Researcher: The target is major sperm protein 10/36/56/76 from Rhabditida: MAQSVPPGDIQTQPNAKIVFNAPYDDKHTYHIKVINSSARRIGYGIKTTNMKRLGVDPPCGVLDPKEAVLLAVSCDAFAFGQEDTNNDRITVEWTNTPDGAAKQFRREWFQGDGMVRRKNLPIEYNP

The starting binder is an antibody Fv: VH: QVQLQESGPGLVKPSETLSLTCTVSGFSISDDEWHWVRQAPGKGLEWLGVIMQDGYTIYNTPFTSRLTISVDTSKNQFSLKLSSVTAADTAVYYCARFDPRDDLHWGQGTLVTVSS VL: EIVLTQSPDFQSVTPKEKVTITCRASQSVDNFLHWYQQKPDQSPKLLIKHASTLESGIPSRFSGSGSGTDFTLTINSLEAEDAATYYCQQSEFYPFTFGQGTKLEIK

Modelled complex:
């Protein structure tokens, strides 16, 4: 029955967007914080819109209630102004872990009968 | 911008597998989330599932045993297979791209009729 | 799953009148609630995104409001071309869900 409960809230820092700053001739890394503000253990995964240039480390994990993780969001060098970056984003997706599951991420949790919750963090690039 | 076009047989026999392909142009299929939605004649919209940029899928609960969504990056296409169909699976099937700024961008839709 | 309940199911309206359609979610979807218009034999067309943001190219007579569980689509001066079925949709949770639809007809 625990998996029929909708996933509770998370908090991110920053809450609204991720901002990278010029120049873009070198790799940049920005850290974001993800906090499980819900009452249940969650499994989370991170998606990016451009897997060739954008990376997130760790890309997935498990958070107990009130636990937080620091994510390194990286952007490789690119020709700013020549690529379409308007759709760039990081998406946090999370779901409740099954009762009794070990504290080790399992992608299969996202294909179960439980709901998956999502939060988008758009990426802005300052000129 | 992004264009989506569904293709596949318009008629499928009961108990067989419904198979559709969505061809994407104007955007790389590996960079986003790709959805299938259907609408039975005279009925509302029903979300079927999604394939994520990393190839992982989430299916709506009624379809978890019958639905497969897959991607072919070399052809910039993604597909739907729905096994063991009945007349209840007769619908217009839409493919869609999810964009968090603009939500779903829909294809034209293709009618699939399940009939003997 | 998140159930979206629209009201009314059907409304026959006179041009130039104000029309209000509501959508209630079974739990909060924050502002991840969107409104679509669908005309016969067409795919759904996005009108309002994130509860209240008007999509580019959509007439200003359309507006949306609400957050959390209660949302409203308003057409301030109905035009004949607005005869269609209207759906709300949430994108906070997978599975994505749609309201049952509201059909508007012109008298």
């Amino acid at each position: 029955m625990a998996q029929s409960v909708p996933p509770g809230d998370i908090q991110t820092q920053p809450n609204a967007k991720i901002v990278f700053n010029a120049p873009y001739d070198d790799k940049h890394t920005y850290h974001i914080k993800v906090i499980n503000s819900s009452a249940r253990r969650i499994g989370y995964g991170i998606k990016t819109t451009n897997m060739k240039r954008l990376g997130v480390d760790p890309p997935c994990g498990v958070l107990d209630p009130k636990e937080a993780v620091l994510l390194a969001v990286s952007c490789d060098a690119f020709a700013f102004g020549q690529e379409d970056t308007n759709n760039d984003r990081i998406t946090v997706e999370w779901t409740n872990t099954p009762d009794g599951a070990a504290k080790q991420f399992r992608r299969e949790w996202f294909q179960g009968d439980g709901m998956v919750r999502r939060k988008n963090l758009p990426i802005e690039y300052n000129p | 911008q992004v264009q989506l076009q569904e293709s596949g047989p318009g008629l499928v026999k009961p108990s067989e597998t419904l198979s559709l392909t969505c061809t994407v142009s104007g955007f790389s299929i590996s960079d986003d989330e790709w959805h299938w939605v259907r609408q039975a004649p005279g009925k509302g919209l029903e979300w079927l599932g999604v394939i994520m940029q990393d190839g992982y899928t989430i299916y709506n609960t009624p379809f978890t045993s019958r639905l497969t969504i897959s991607v072919d990056t070399s052809k910039n296409q993604f597909s739907l297979k729905l096994s063991s169909v009945t007349a209840a699976d007769t619908a217009v099937y839409y493919c869609a791209r999810f964009d968090p700024r603009d939500d779903l961008h829909w294809g034209q839709g293709t009618l699939v009729t399940v009939s003997s | 799953e998140i159930v979206l309940t629209q009201s009314p199911d059907f409304q026959s309206v006179t041009p130039k009148e104000k029309v209000t359609i509501t959508c209630r979610a079974s739990q909060s979807v924050d502002n991840f609630l969107h409104w679509y218009q669908q005309k016969p034999d067409q795919s759904p067309k996005l009108l309002i995104k994130h509860a209240s943001t008007l999509e580019s190219g959509i007439p200003s007579r359309f507006s949306g409001s609400g957050s959390g569980t209660d949302f409203t689509l308003t057409i301030n001066s109905l035009e004949a071309e607005d005869a269609a079925t209207y759906y709300c949709q949430q994108s906070e949770f997978y599975p994505f869900t749609f309201g049952q639809g509201t059909k508007l007809e012109i008298k």

Where do they meet?

Modeller: The site is rich in positive charge, with target K47, R89, R117 and R118 on strands and R107 on a helix. Target loops add the nonpolar P6, P7, M115 and V116. Binder residues are marked VH or VL, all others are the target's, and numbering is sequential along each chain. Every structure and outcome here is a computed prediction, untested by experiment.

Researcher: VH R101, in CDR-H3, hydrogen-bonds to the backbone of N86 and rests against N87. What does VH R101F do?

Modeller: Predicted affinity falls sharply, and the Fv has no reliable placement. Phenylalanine's side chain cannot donate that hydrogen bond, which may explain the loss. The starting design remains the parent, the best so far, on which the next step is built.

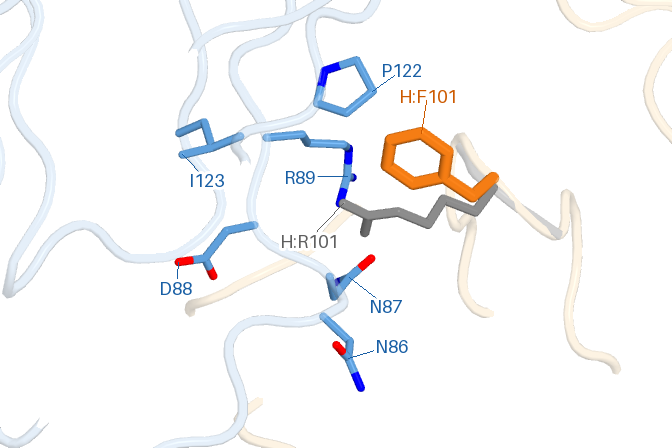
VH R101F laid onto the parent's pose near target N86, N87 and R89, with the old side chain gray, the new one orange and target residues blue. Dashes in these pictures mark polar contacts in a single prediction; a bond that most other predictions lack is treated as absent in the text.

Researcher: VH M52, in CDR-H2, lies against K47. What about VH M52D?

Modeller: It is predicted to bind much more tightly and becomes the parent. Aspartate keeps the contact with K47 and adds a salt bridge to it. That charge pairing probably outweighs the loss of packing between VH Y56 and F110.

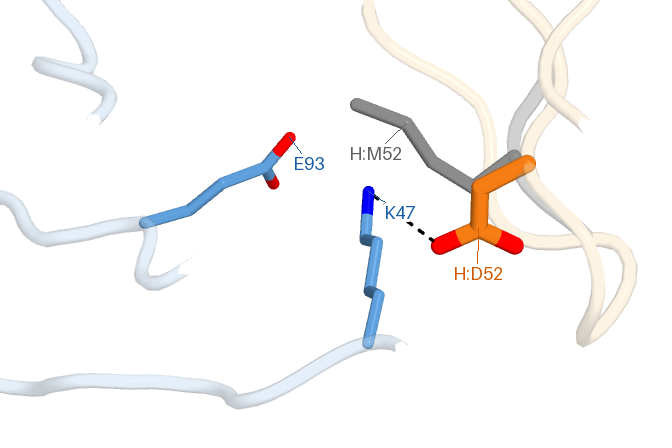
VH M52D beside target K47 and E93.

Researcher: And VL F93S? That CDR-L3 ring touches P6, P7, M115 and R117.

Modeller: It is predicted to impair binding severely, leaving the pose uncertain. Serine is likely too small and polar to cover this largely nonpolar patch.

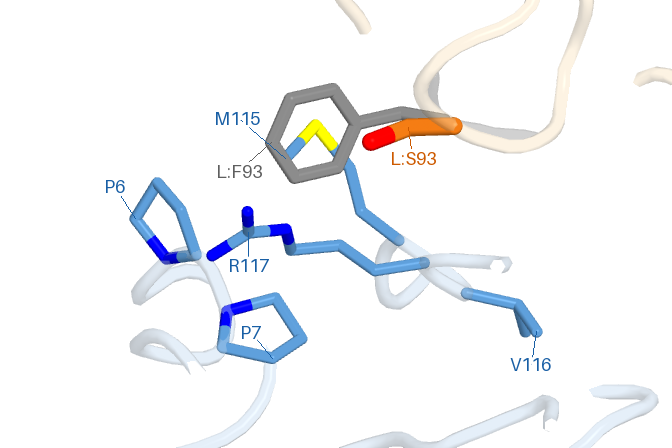
VL F93S with target P6, P7, M115 and R117.

Researcher: Take VH Y56W+T57Q+F98Y. VH Y56 leans on R107, VH T57 has a backbone hydrogen bond to Q111, and VH F98 grazes R89 and R118.

Modeller: This variant is predicted to bind far more weakly. The tryptophan spreads over F105, R107 and F110, the tyrosine meets R118, and VH G55 gains a backbone hydrogen bond to R107, but the glutamine only brushes Q111. Losing the Q111 bond might matter, though the contacts do not explain so large a drop.

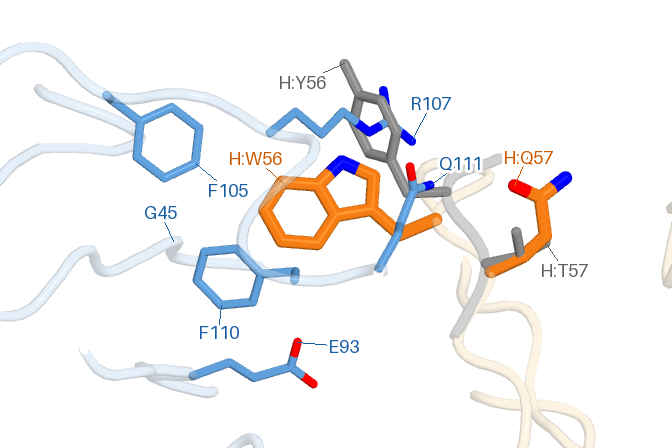
VH Y56W+T57Q with target F105, R107, F110 and Q111.

Researcher: VH E33, in CDR-H1, forms salt bridges with K47 and R118 but sits near the acidic E93. How does VH E33K fare?

Modeller: Predicted affinity falls steeply, and no dependable pose emerges. Lysine might suit E93, but it presumably turns attraction to the basic neighbours into repulsion.

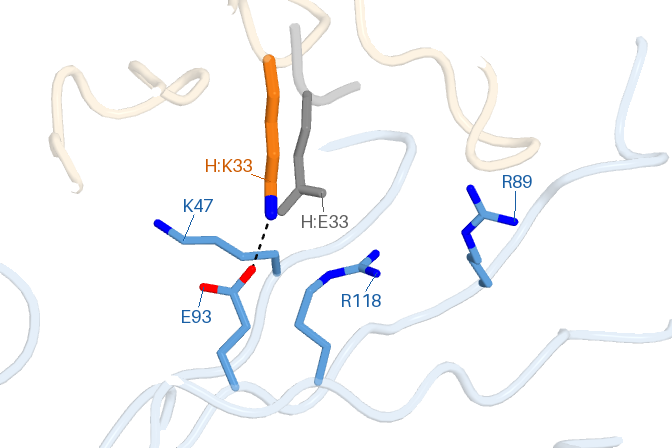
VH E33K among target K47, R89, E93 and R118.

Researcher: VL P95, in CDR-L3, makes no consistent contact with the target. What happens with VL P95Y?

Modeller: It is predicted to bind much more weakly, with no settled placement. Direct contacts offer no explanation. Proline restricts the backbone, so it may hold its neighbours in position.

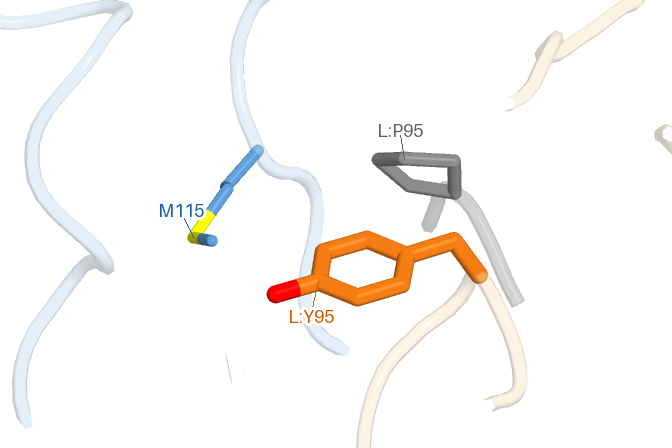
VL P95Y near target M115.

Researcher: Consider VH Y56F+F98L with VL F32E. VH Y56 contacts R107, VH F98 skims R89 and R118, and VL F32 has no regular partner on the target.

Modeller: Predicted affinity rises, and all three substitutions join VH M52D in the parent. VH F56 lies against R107, F110 and Q111, while VH L98 grazes R118 and VL E32 makes no lasting contact. VH D102 gains a salt bridge to R118, although VH D32 loses its hydrogen bond to N87, VH Q53 its packing on M51, and VH I58 its packing on V116. A closer fit to the helix and more negative charge could both help, but no substitution can be credited alone.

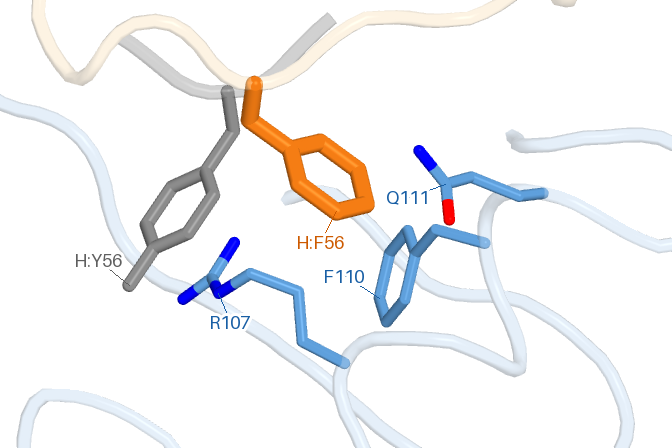
VH Y56F with target R107, F110 and Q111.

Researcher: What of VH F56Y+D102K with VL Y94D? VH F56 covers that helix, and VH D102 pairs with R89 and R118 and hydrogen-bonds to N120. VL Y94 rests on V116 and R118, sharing a backbone hydrogen bond with V116.

Modeller: The combination is predicted to impair binding greatly, and its pose is unresolved. Placing lysine where aspartate paired with arginines is a plausible cause, though the other substitutions may contribute.

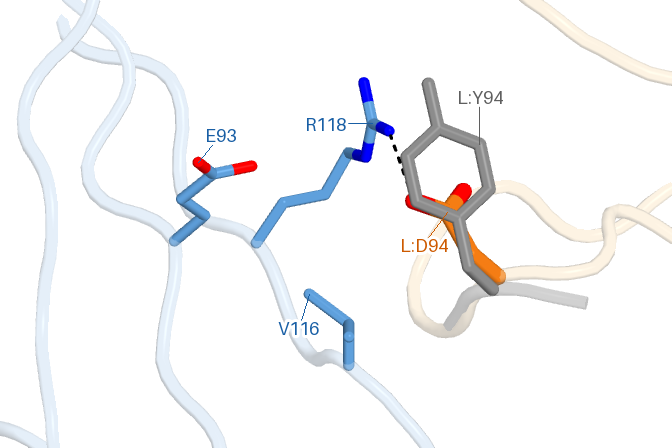
VL Y94D, from the combined variant, with target E93, V116 and R118.

Researcher: In this parent, VL P95 just brushes M115. What does VL P95K give?

Modeller: It is predicted to bind more weakly. Lysine finds no stable partner, while VH Q53 regains contact with M51. With tyrosine also unfavourable here, proline probably matters for loop shape.

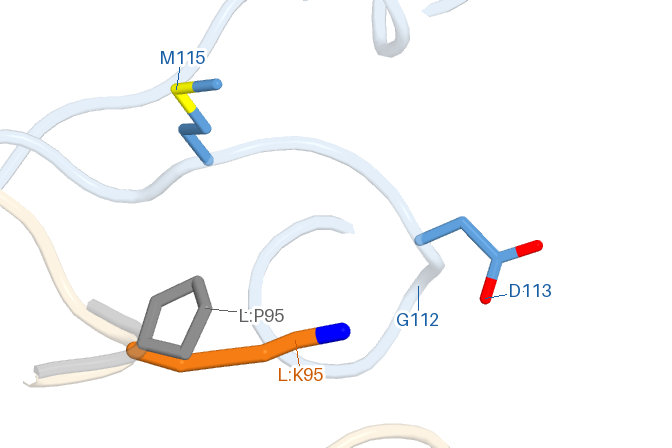
VL P95K near target G112, D113 and M115.

Researcher: VL F96, in CDR-L3, sits against R118. And VL F96Y?

Modeller: Predicted affinity is essentially unchanged, so the parent stays. Tyrosine hydrogen-bonds to R118, but VH D102 loses its salt bridge to that arginine and VH P100 its packing on N87. The gain and losses may cancel.

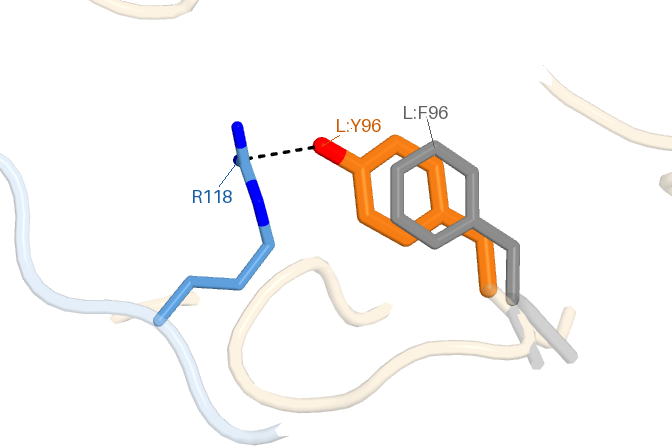
VL F96Y beside target R118.

Researcher: What about VL Y94D alone, replacing the ring that lies on V116 and R118?

Modeller: Predicted affinity falls a long way. Aspartate keeps the backbone bond to V116 and forms a salt bridge with R118, but the ring's packing is gone, and R118 loses its links to VH D102 and VL S91. The new charge is also close to E93. These costs seem to outweigh the bridge and added contacts with N50 and M51.

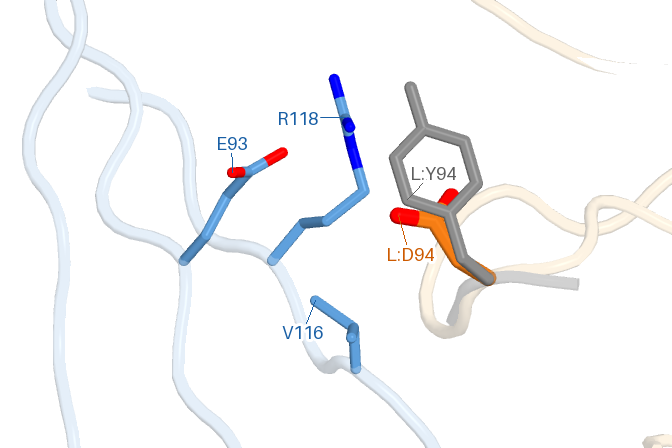
VL Y94D alone, with target E93, V116 and R118.

Researcher: Now VH D52I with VL D30Y+S91T. VH D52 pairs with K47, VL D30 pairs with R117 near the acidic D9, and VL S91 has a backbone hydrogen bond to R118.

Modeller: This step is predicted to impair binding heavily. Isoleucine still touches K47, tyrosine hydrogen-bonds to D9 and R117 and packs against the latter, and threonine keeps the backbone bond. The aspartates' salt bridges are gone, which is the likeliest cost.

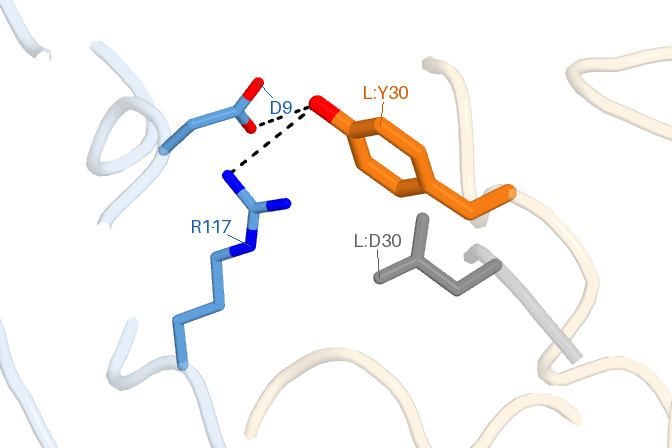
VL D30Y with target D9 and R117.

Researcher: How does VH F56T+L98D+R101K compare? VH F56 covers R107, F110 and Q111, VH L98 grazes R118, and VH R101 packs against and hydrogen-bonds to N87.

Modeller: It is predicted to bind more weakly. Threonine only skims R107 and Q111, and lysine scarcely reaches N86. VH D98 bridges to R118, but VH D102 loses its bonds to R118 and N120, and VH T57 its bond to Q111. The new bridge may merely replace an existing one while packing thins elsewhere.

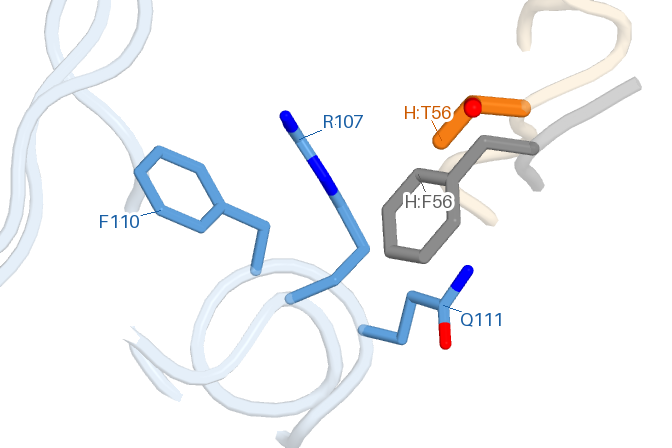
VH F56T with target R107, F110 and Q111.

Researcher: And VH D52S+F56V with VL F93Y? VH D52 bridges to K47, VH F56 sits on the helix, and VL F93 touches P7, M115 and R117.

Modeller: Predicted affinity falls sharply. Tyrosine retains the ring's contacts and adds P6, but serine meets K47 without a salt bridge, and valine hardly reaches R107 and Q111. The VH substitutions look the likelier causes, though neither is isolated.

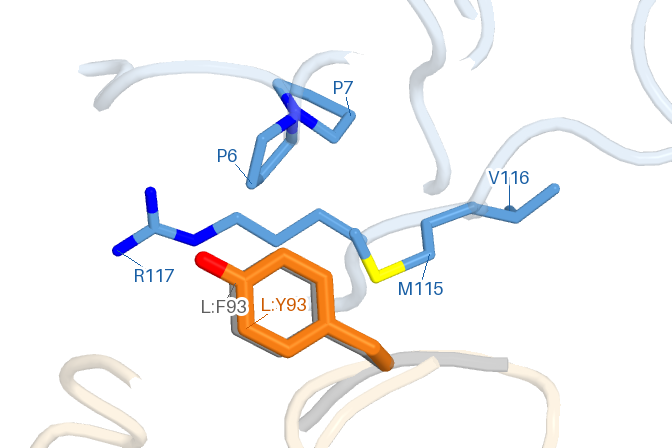
VL F93Y with target P6, P7, M115 and R117.

Researcher: What follows from VH I58K+R101L with VL F93S? VH I58 lightly touches F110 and V116, VH R101 bonds to N87, and VL F93 covers P7, M115 and R117.

Modeller: The variant is predicted to bind far more weakly and cannot be placed with confidence. VL F93S alone had that effect on an earlier parent, so it may be sufficient here.

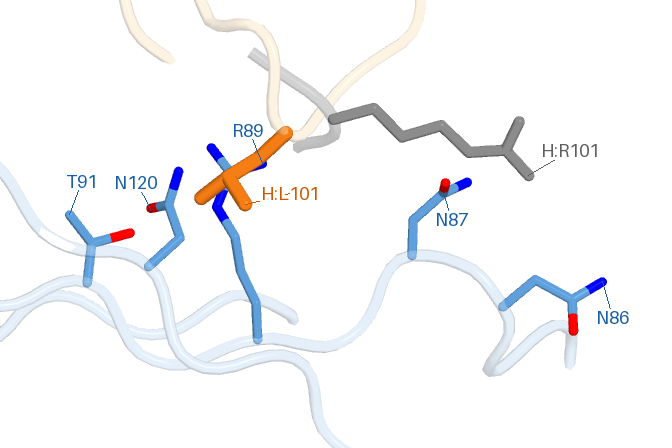
VH R101L laid onto the parent's pose near target N86, N87 and R89.

Researcher: Take VH E33Y+D99F with VL Y94N. VH E33 pairs with K47 near E93, VH D99 brushes R89, and VL Y94 lies on V116 and R118.

Modeller: Together they are predicted to impair binding severely. Tyrosine touches K47 without pairing charges, phenylalanine grazes R118, and asparagine keeps only the backbone bond to V116. VH D54 gains a bridge to K47, but VH D102 loses its bonds to R118 and N120. Removing acidic groups and the VL ring probably both contribute.

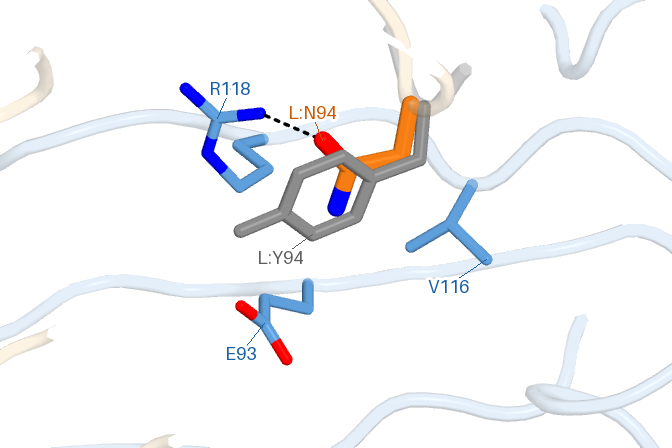
VL Y94N with target E93, V116 and R118.

Researcher: Which design ranks highest overall?

Modeller: The one carrying VH M52D+Y56F+F98L and VL F32E, which has a confident modelled interface and is predicted to bind much more tightly than the start. Its sequence is: VH: QVQLQESGPGLVKPSETLSLTCTVSGFSISDDEWHWVRQAPGKGLEWLGVIDQDGFTIYNTPFTSRLTISVDTSKNQFSLKLSSVTAADTAVYYCARLDPRDDLHWGQGTLVTVSS VL: EIVLTQSPDFQSVTPKEKVTITCRASQSVDNELHWYQQKPDQSPKLLIKHASTLESGIPSRFSGSGSGTDFTLTINSLEAEDAATYYCQQSEFYPFTFGQGTKLEIK

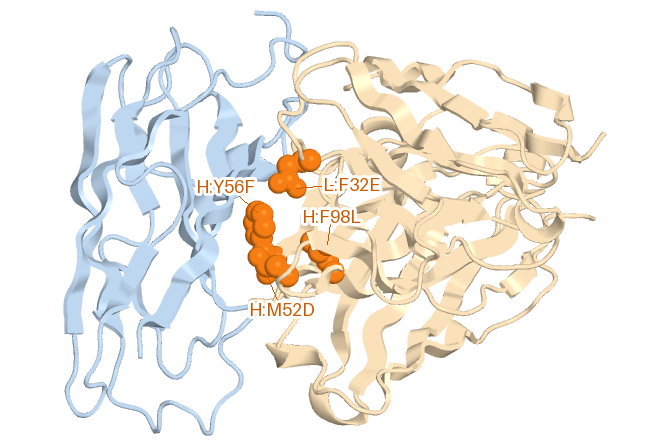
The whole final complex, with the target pale blue, the binder pale orange and side chains that differ from the start as orange spheres.

Researcher: What does this target want from a binder?

Modeller: The predictions favour acidic side chains facing its basic strands: VH D52 and VH E33 at K47, VH D102 at R89 and R118, and VL D30 and VL E92 at R117. The first two have the clearest support, from single substitutions.

They also favour aromatic rings, with VL F93 over P7 and M115, VL Y94 over V116 and R118, and either phenylalanine or tyrosine at VL 96. VH F56 appears to suit the helix, though that evidence comes only from combined substitutions. Arginine is preferred at VH 101, beside N87, and proline at VL 95, probably for loop shape.

They argue against reversing or removing the paired negative charges, and against trading those rings for small polar side chains. Even on this basic surface, an added salt bridge is not expected to help if it costs packing and displaces an existing one.